Side-chain swaps in a minibinder against a leucine rich repeat variant

The target is a leucine rich repeat variant from Pseudomonadota, possibly a single domain of a larger protein, and the binder is a 65-residue minibinder. Nothing here has been measured: all structures and effects on binding are computed predictions.

Target sequence: MSESSVTPTAEQIRAYKARELDDRLALALAVEPDEVTRHLIVFEEQWMQVRCYFARRLDLRPGEVDAFLADDDHVIRLCVAKRQDLSPEQIARCVADRDPNVRHAIARHPGLTEAQRAGLADDEDEIVRQAAARGPREMRTRQRPDQAVLVR

Starting design: SAEEIGEDLKKELASKIKDPDDREEFIYKALNLIRSYEKNKESGFFTPEDLYALIKDYFLSIVNN

The predicted pose of the binder on its target:
């Protein structure tokens, strides 16, 4: 069984970037995107809307979550910051995030250690301190849909 | 302006969310989308229509789950 390549060729990147926005949105919302498409959206996509929709998928892989947590735009990092399945390492990245909105998002995560919660209760930003003081968010037992609703 | 329309949309949709935790989460996401739009609007990859769609879509993801 051959492993699929996740590194697209220059030609594949050019072909992807030639697609119109609606076409890219359809790829991001596809039931089972192929490996090359996943890579292109995670690492090559410029449209905020496409990145946001993909980052909100329930079926993201751990490496894709890591990539979104490293995104320069804090809105993309926010898309994954509230996932219930974050690893301790991913939680720690959010706790140390430079943007107070990401720290706010993680401050009620049920996976926080008491030390992390105590640190956030002393955060420089009031919204983070207030979130930390409220305690862990109640865990949801139902799954959300894998795809965002397109409202154009 | 697109920012003003986004703020109005946020206020309208927030008023329809009954759970206080969900409402707070929505308000924060919408504010951050508007701020990201302000930072990125000249890039050519983040339009006013994209902003409105993202706010509405996030609202629907909250109320439909």
């Amino acid at each position: 069984m051959s492993e699929s390549s996740v590194t697209p060729t220059a030609e594949q990147i050019r072909a992807y970037k030639a697609r119109e926005l609606d076409d890219r949105l359809a790829l991001a919302l596809a039931v089972e995107p192929d490996e090359v498409t996943r890579h292109l959206i995670v690492f090559e996509e410029q449209w905020m809307q496409v990145r946001c929709y993909f980052a909100r998928r329930l079926d993201l892989r751990p490496g894709e979550v890591d990539a979104f947590l490293a995104d320069d735009d804090h809105v993309i990092r926010l898309c994954v910051a509230k996932r219930q399945d974050l690893s301790p390492e991913q939680i720690a990245r959010c706790v140390a995030d430079r943007d107070p909105n990401v720290r706010h998002a993680i401050a009620r995560h049920p996976g926080l250690t008491e030390a992390q919660r105590a640190g956030l209760a002393d955060d420089e930003d009031e919204i983070v301190r207030q979130a930390a003081a409220r305690g862990p968010r109640e865990m949801r037992t139902r799954q959300r849909p894998d795809q965002a609703v397109l409202v154009r | 302006s697109a920012e003003e329309i986004g703020e109005d949309l946020k206020k309208e949709l927030a008023s329809k969310i009954k759970d206080p935790d969900d409402r707070e989460e929505f308000i924060y996401k919408a504010l951050n989308l508007i701020r990201s739009y302000e930072k990125n609007k000249e890039s050519g990859f983040f339009t006013p229509e994209d902003l409105y769609a993202l706010i509405k879509d996030y609202f629907l993801s909250i109320v439909n789950n």

The starting design meets the target through helix 2, helix 3 and the loop between them. On helix 2, D22, E24 and E25 form salt bridges with the target's R140, R134 and K82, while N32, S36 and N40 hydrogen-bond to a patch made of target D73, H74 and N101. The loop's F45 and F46 lie along the target's Q46 to M48. Helix 3 sets D50, L54 and D57 against a surface that includes target W47, Q49, Y53 and R56.

Each mutant is compared with its parent, the best design up to that point.

Mutant 1. N40→Q, in helix 2, leaves predicted affinity about the same. Asparagine hydrogen-bonds to the target's D73, and glutamine, the same amide on a longer arm, does too. The site appears to accept either length without rewarding the extra reach. The starting design remains the parent.

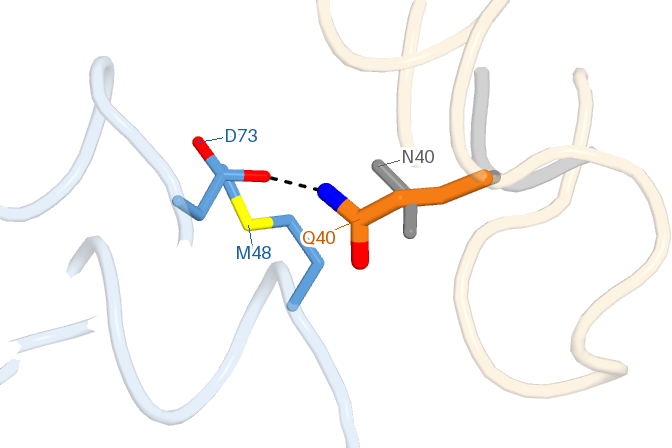
N40→Q beside target M48 and D73, with the old side chain in gray, the new one in orange and target residues in blue. These views use one predicted model apiece and draw its polar contacts as dashes; the text follows the consensus of the predictions, so the two can differ.

Mutant 2. With D22→W in helix 2, predicted affinity decreases. The aspartate forms a salt bridge with target R140, which a bulky, neutral tryptophan cannot do. The mutant cannot be placed reliably on the target, so its contacts are unknown, but the missing charge is a plausible cause. D22 stays.

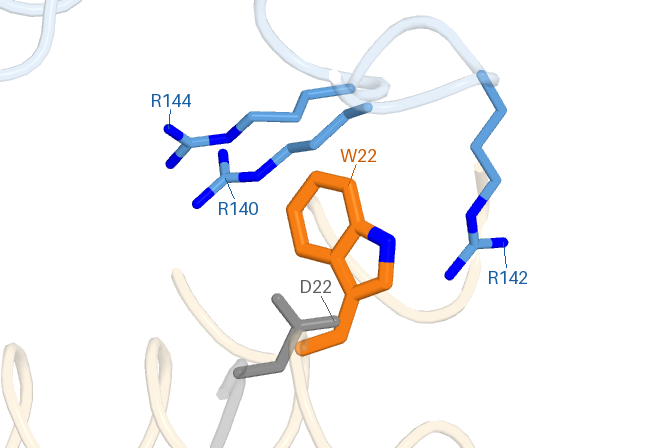
D22→W with the target's R140, R142 and R144.

Mutant 3. A53→E, in helix 3, brings a large predicted loss. The alanine only grazes the target's Q49, Y53 and V151, and with glutamate no dependable binding arrangement emerges. A lightly touching residue does not necessarily have free space around it: this spot may be too tight for a longer, charged side chain. The swap is dropped.

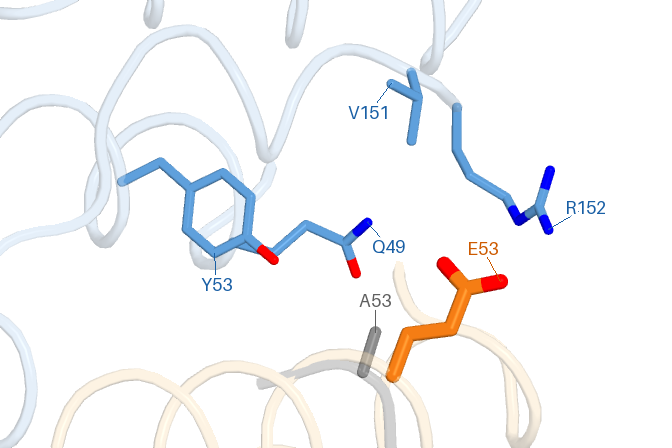
A53→E with target Q49, Y53, V151 and R152.

Mutant 4. Swapping D57→Y in helix 3 makes predicted affinity decrease sharply. The aspartate pairs with the target's R56, accepts a hydrogen bond from the backbone of its V149, and nestles against its Y53, A148 and V149. The mutant's position on the target is uncertain. Tyrosine gives up the charge and probably cannot fit the same niche, and the parent keeps D57.

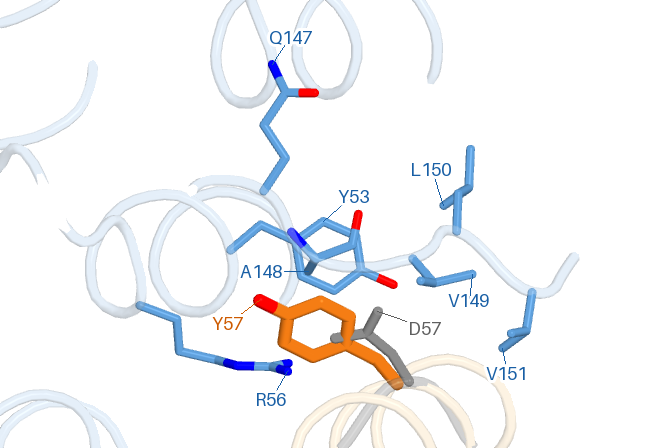
D57→Y laid onto the parent's pose, among target Y53, R56 and Q147 to V151.

Mutant 5. D50→M, in helix 3, gives a large predicted gain. Aspartate rests against the target's W47 and Q49 without a salt bridge. Methionine keeps both neighbors and also reaches target L21. The likely benefit is that a flexible, nonpolar chain covers leucine and tryptophan surfaces without the cost of stripping water from a charge. Elsewhere, binder D57 picks up target V151, while binder T47 loses touch with target W47. This mutant becomes the parent.

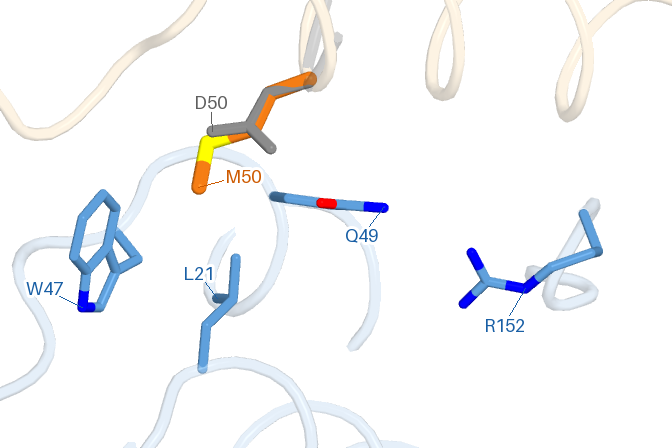
D50→M with the target's L21, W47, Q49 and R152.

Mutant 6. A large predicted loss follows E24→V in helix 2. Glutamate makes a salt bridge with target R134, whereas the valine mutant yields no trustworthy complex. Valine is short, uncharged and less at home in a helix, so both the lost pairing and a less stable helix could contribute. E24 is retained.

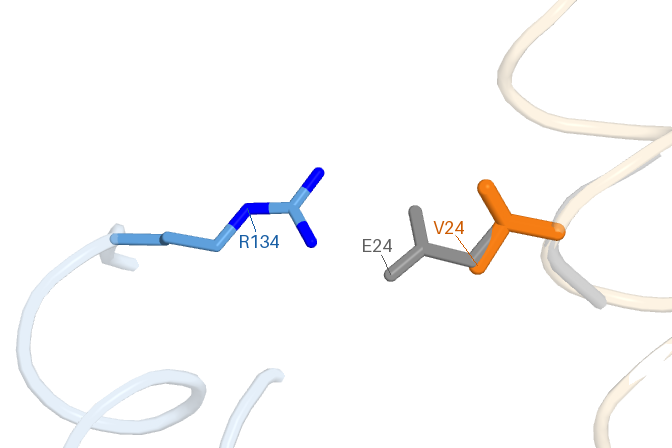
E24→V laid onto the parent's pose, near target R134.

Mutant 7. F45→H, in the loop between helices 2 and 3, makes little difference to predicted affinity. Both rings lie against the target's Q46 and W47, and the backbone hydrogen bond to target M48 persists. Histidine adds a hydrogen bond to Q46, and binder Y58 and L60 gain contact with target R56 and V149, respectively. More contacts need not mean a predicted gain, and the parent is unchanged.

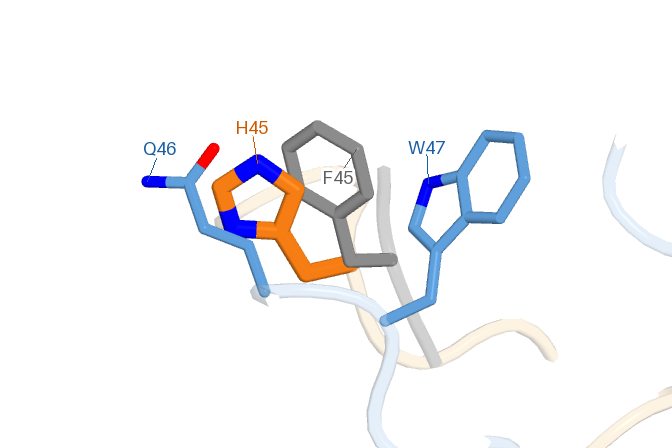
F45→H next to target Q46 and W47.

Mutant 8. At the next loop position, F46→L causes a steep decrease in predicted affinity. Phenylalanine sits against the target's M48, and the leucine mutant has no well-defined placement. Being hydrophobic is apparently not enough here. The ring's size or flat face may be needed to meet the methionine or to hold the loop in shape. F46 stays.

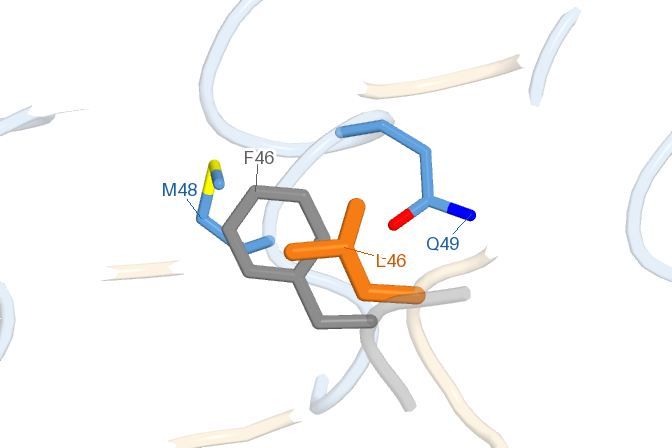
F46→L with the target's M48 and Q49.

Mutant 9. With K29→F in helix 2, predicted affinity increases. Lysine only brushes the target's L78 and C79, while phenylalanine settles onto its V75 and C79. This patch is nonpolar, so a ring probably suits it better than a charged tip. Changes nearby may help too, as binder D21 and D22 gain salt bridges with target R108 and R137, respectively, although binder D57 slips off target V151. The new parent carries F29 and M50.

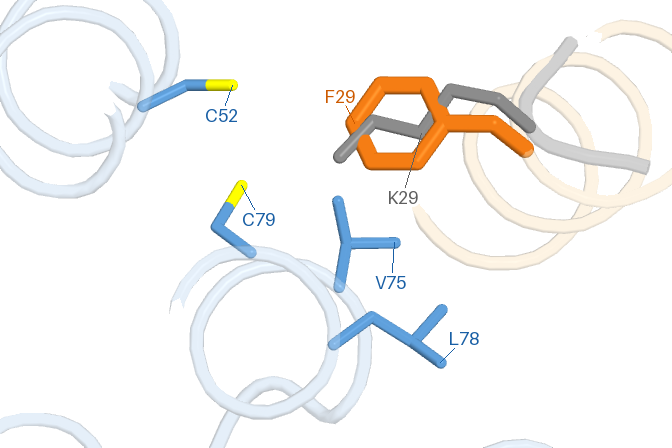
K29→F among target C52, V75, L78 and C79.

Mutant 10. Y58→K, in helix 3, holds predicted affinity roughly level. Tyrosine leans on the target's R142, and lysine instead forms a salt bridge with its D146. Binder D22 and E25 gain pairings with target R144, but binder D21 loses those with target R108 and R134. The exchanges seem to cancel, and the swap is not kept.

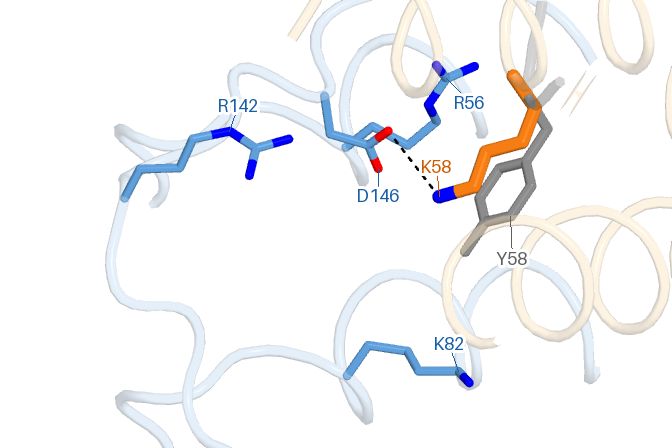
Y58→K with target R56, K82, R142 and D146.

Mutant 11. D19→I, in the loop before helix 2, produces a predicted loss. Aspartate hardly reaches target R137, and isoleucine makes no lasting contact, so the effect looks indirect. Binder D21, D22 and E25 all lose their hold on R137, though E25 gains a salt bridge with target K82. D19 may help to position this acidic stretch or add to its pull on the target's arginines. It stays in the parent.

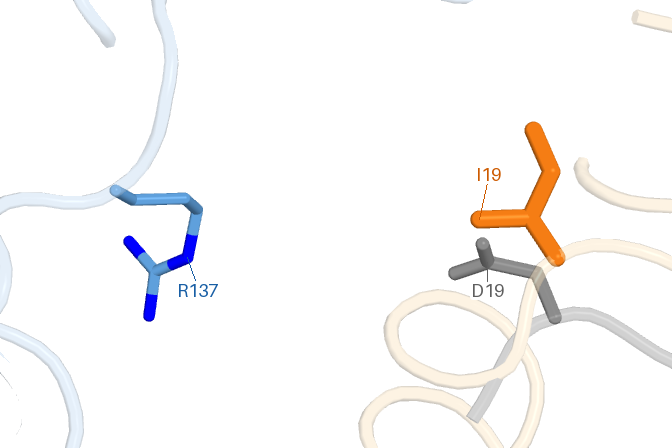
D19→I near the target's R137.

Mutant 12. N40→Q, now made in the parent carrying F29 and M50, yields no clear change in predicted affinity. Either amide hydrogen-bonds to target D73, as before. A salt bridge also appears between binder E25 and target K82, with no evident overall benefit. N40 is retained.

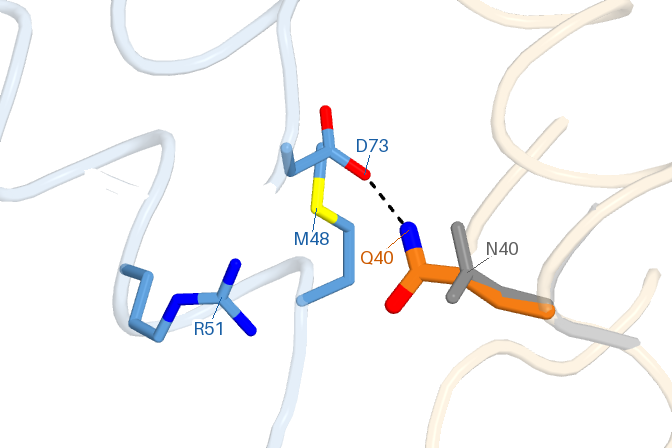
N40→Q with target M48, R51 and D73.

Mutant 13. N32→S, in helix 2, delivers a predicted gain. Asparagine hydrogen-bonds to the target's H74 and N101 and presses against both, as well as its L78. The smaller serine gives up that packing but still bonds to N101 and, through the backbone, to H74. Binder E24 gains a hydrogen bond with target H104 and binder E25 a salt bridge with target K82, while binder S61 loses its bond to target R56. The local contacts do not explain the gain, though a smaller residue might let the helix seat better. S32 joins F29 and M50 in the parent.

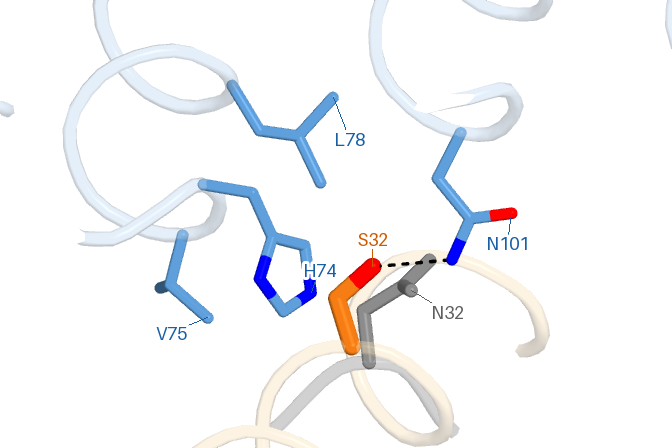
N32→S among the target's H74, V75, L78 and N101.

Mutant 14. After F45→Y in the loop, predicted affinity is essentially unchanged. Tyrosine preserves the packing against target Q46 and W47 and the backbone bond to target M48, and like histidine it adds a hydrogen bond to Q46. That bond may merely replace one with water. The parent keeps F45.

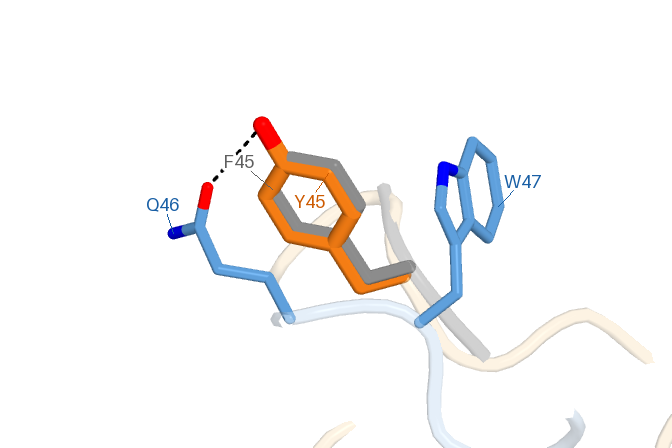
F45→Y beside target Q46 and W47.

Mutant 15. E25→L, in helix 2, decreases predicted affinity. In this parent the glutamate forms salt bridges with the target's K82, R137 and R142, whereas leucine simply rests against R137. Binder D22 also loses its pairing with R137, and binder D21 comes close to the like-charged target E138. A new salt bridge from binder D19 to target R140 and a restored bond from binder S61 to target R56 apparently cannot make up for removing an acid from such a basic site. E25 stays.

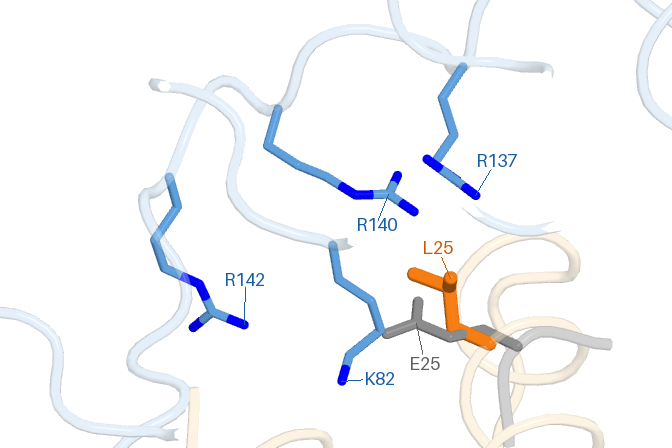
E25→L with the target's K82, R137, R140 and R142.

Mutant 16. R35→N, in helix 2, leaves predicted affinity close to the parent's. Arginine lies against the target's H74, hydrogen-bonds to it and pairs with target D99, while asparagine scarcely reaches H74. The contacts do not explain why so little changes, although exposed salt bridges often contribute only weakly. The swap is not carried forward.

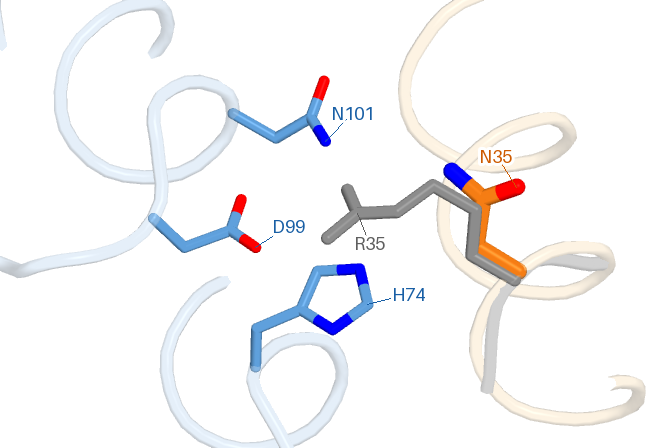
R35→N near target H74, D99 and N101.

The best design overall is mutant 13, which combines K29→F, N32→S and D50→M. It shows a large predicted gain over the starting design, and its interface is modelled with confidence.

Final design: SAEEIGEDLKKELASKIKDPDDREEFIYFALSLIRSYEKNKESGFFTPEMLYALIKDYFLSIVNN

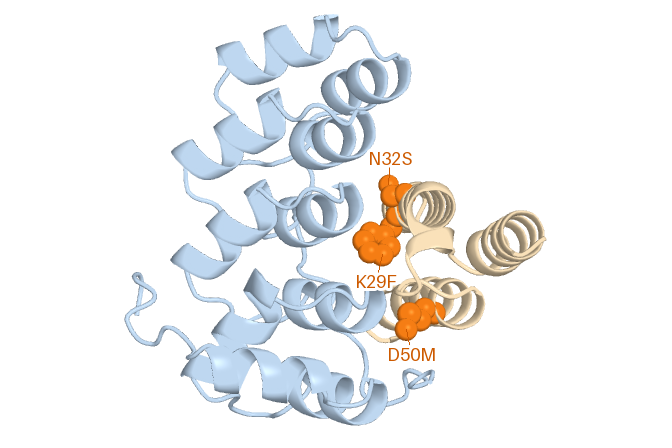
The final complex, with the target in pale blue, the binder in pale orange and the side chains that differ from the start as orange spheres.

Against this target, the predictions favor a binder that is acidic around the start of helix 2. There D21, D22, E24 and E25 face the target's K82, R108, R134, R137 and R142, with binder D19 seemingly in support. They also favor nonpolar side chains on nonpolar patches: phenylalanine at 29 for the target's V75, L78 and C79, and methionine at 50 for its L21 and W47. Serine is preferred to asparagine at binder position 32, phenylalanine to leucine at 46, against target M48, and aspartate to tyrosine at 57, where it pairs with target R56.

The modelled interface is more forgiving at binder position 45, which accepts each aromatic ring tried, and at 40, which takes either amide. It also tolerates asparagine at 35 and lysine at 58. The predictions argue against putting hydrophobic residues in place of the acids at 19, 22, 24 and 25, removing the ring at 46, trading D57 for a bulky neutral residue, or replacing the small A53 with a long, acidic one.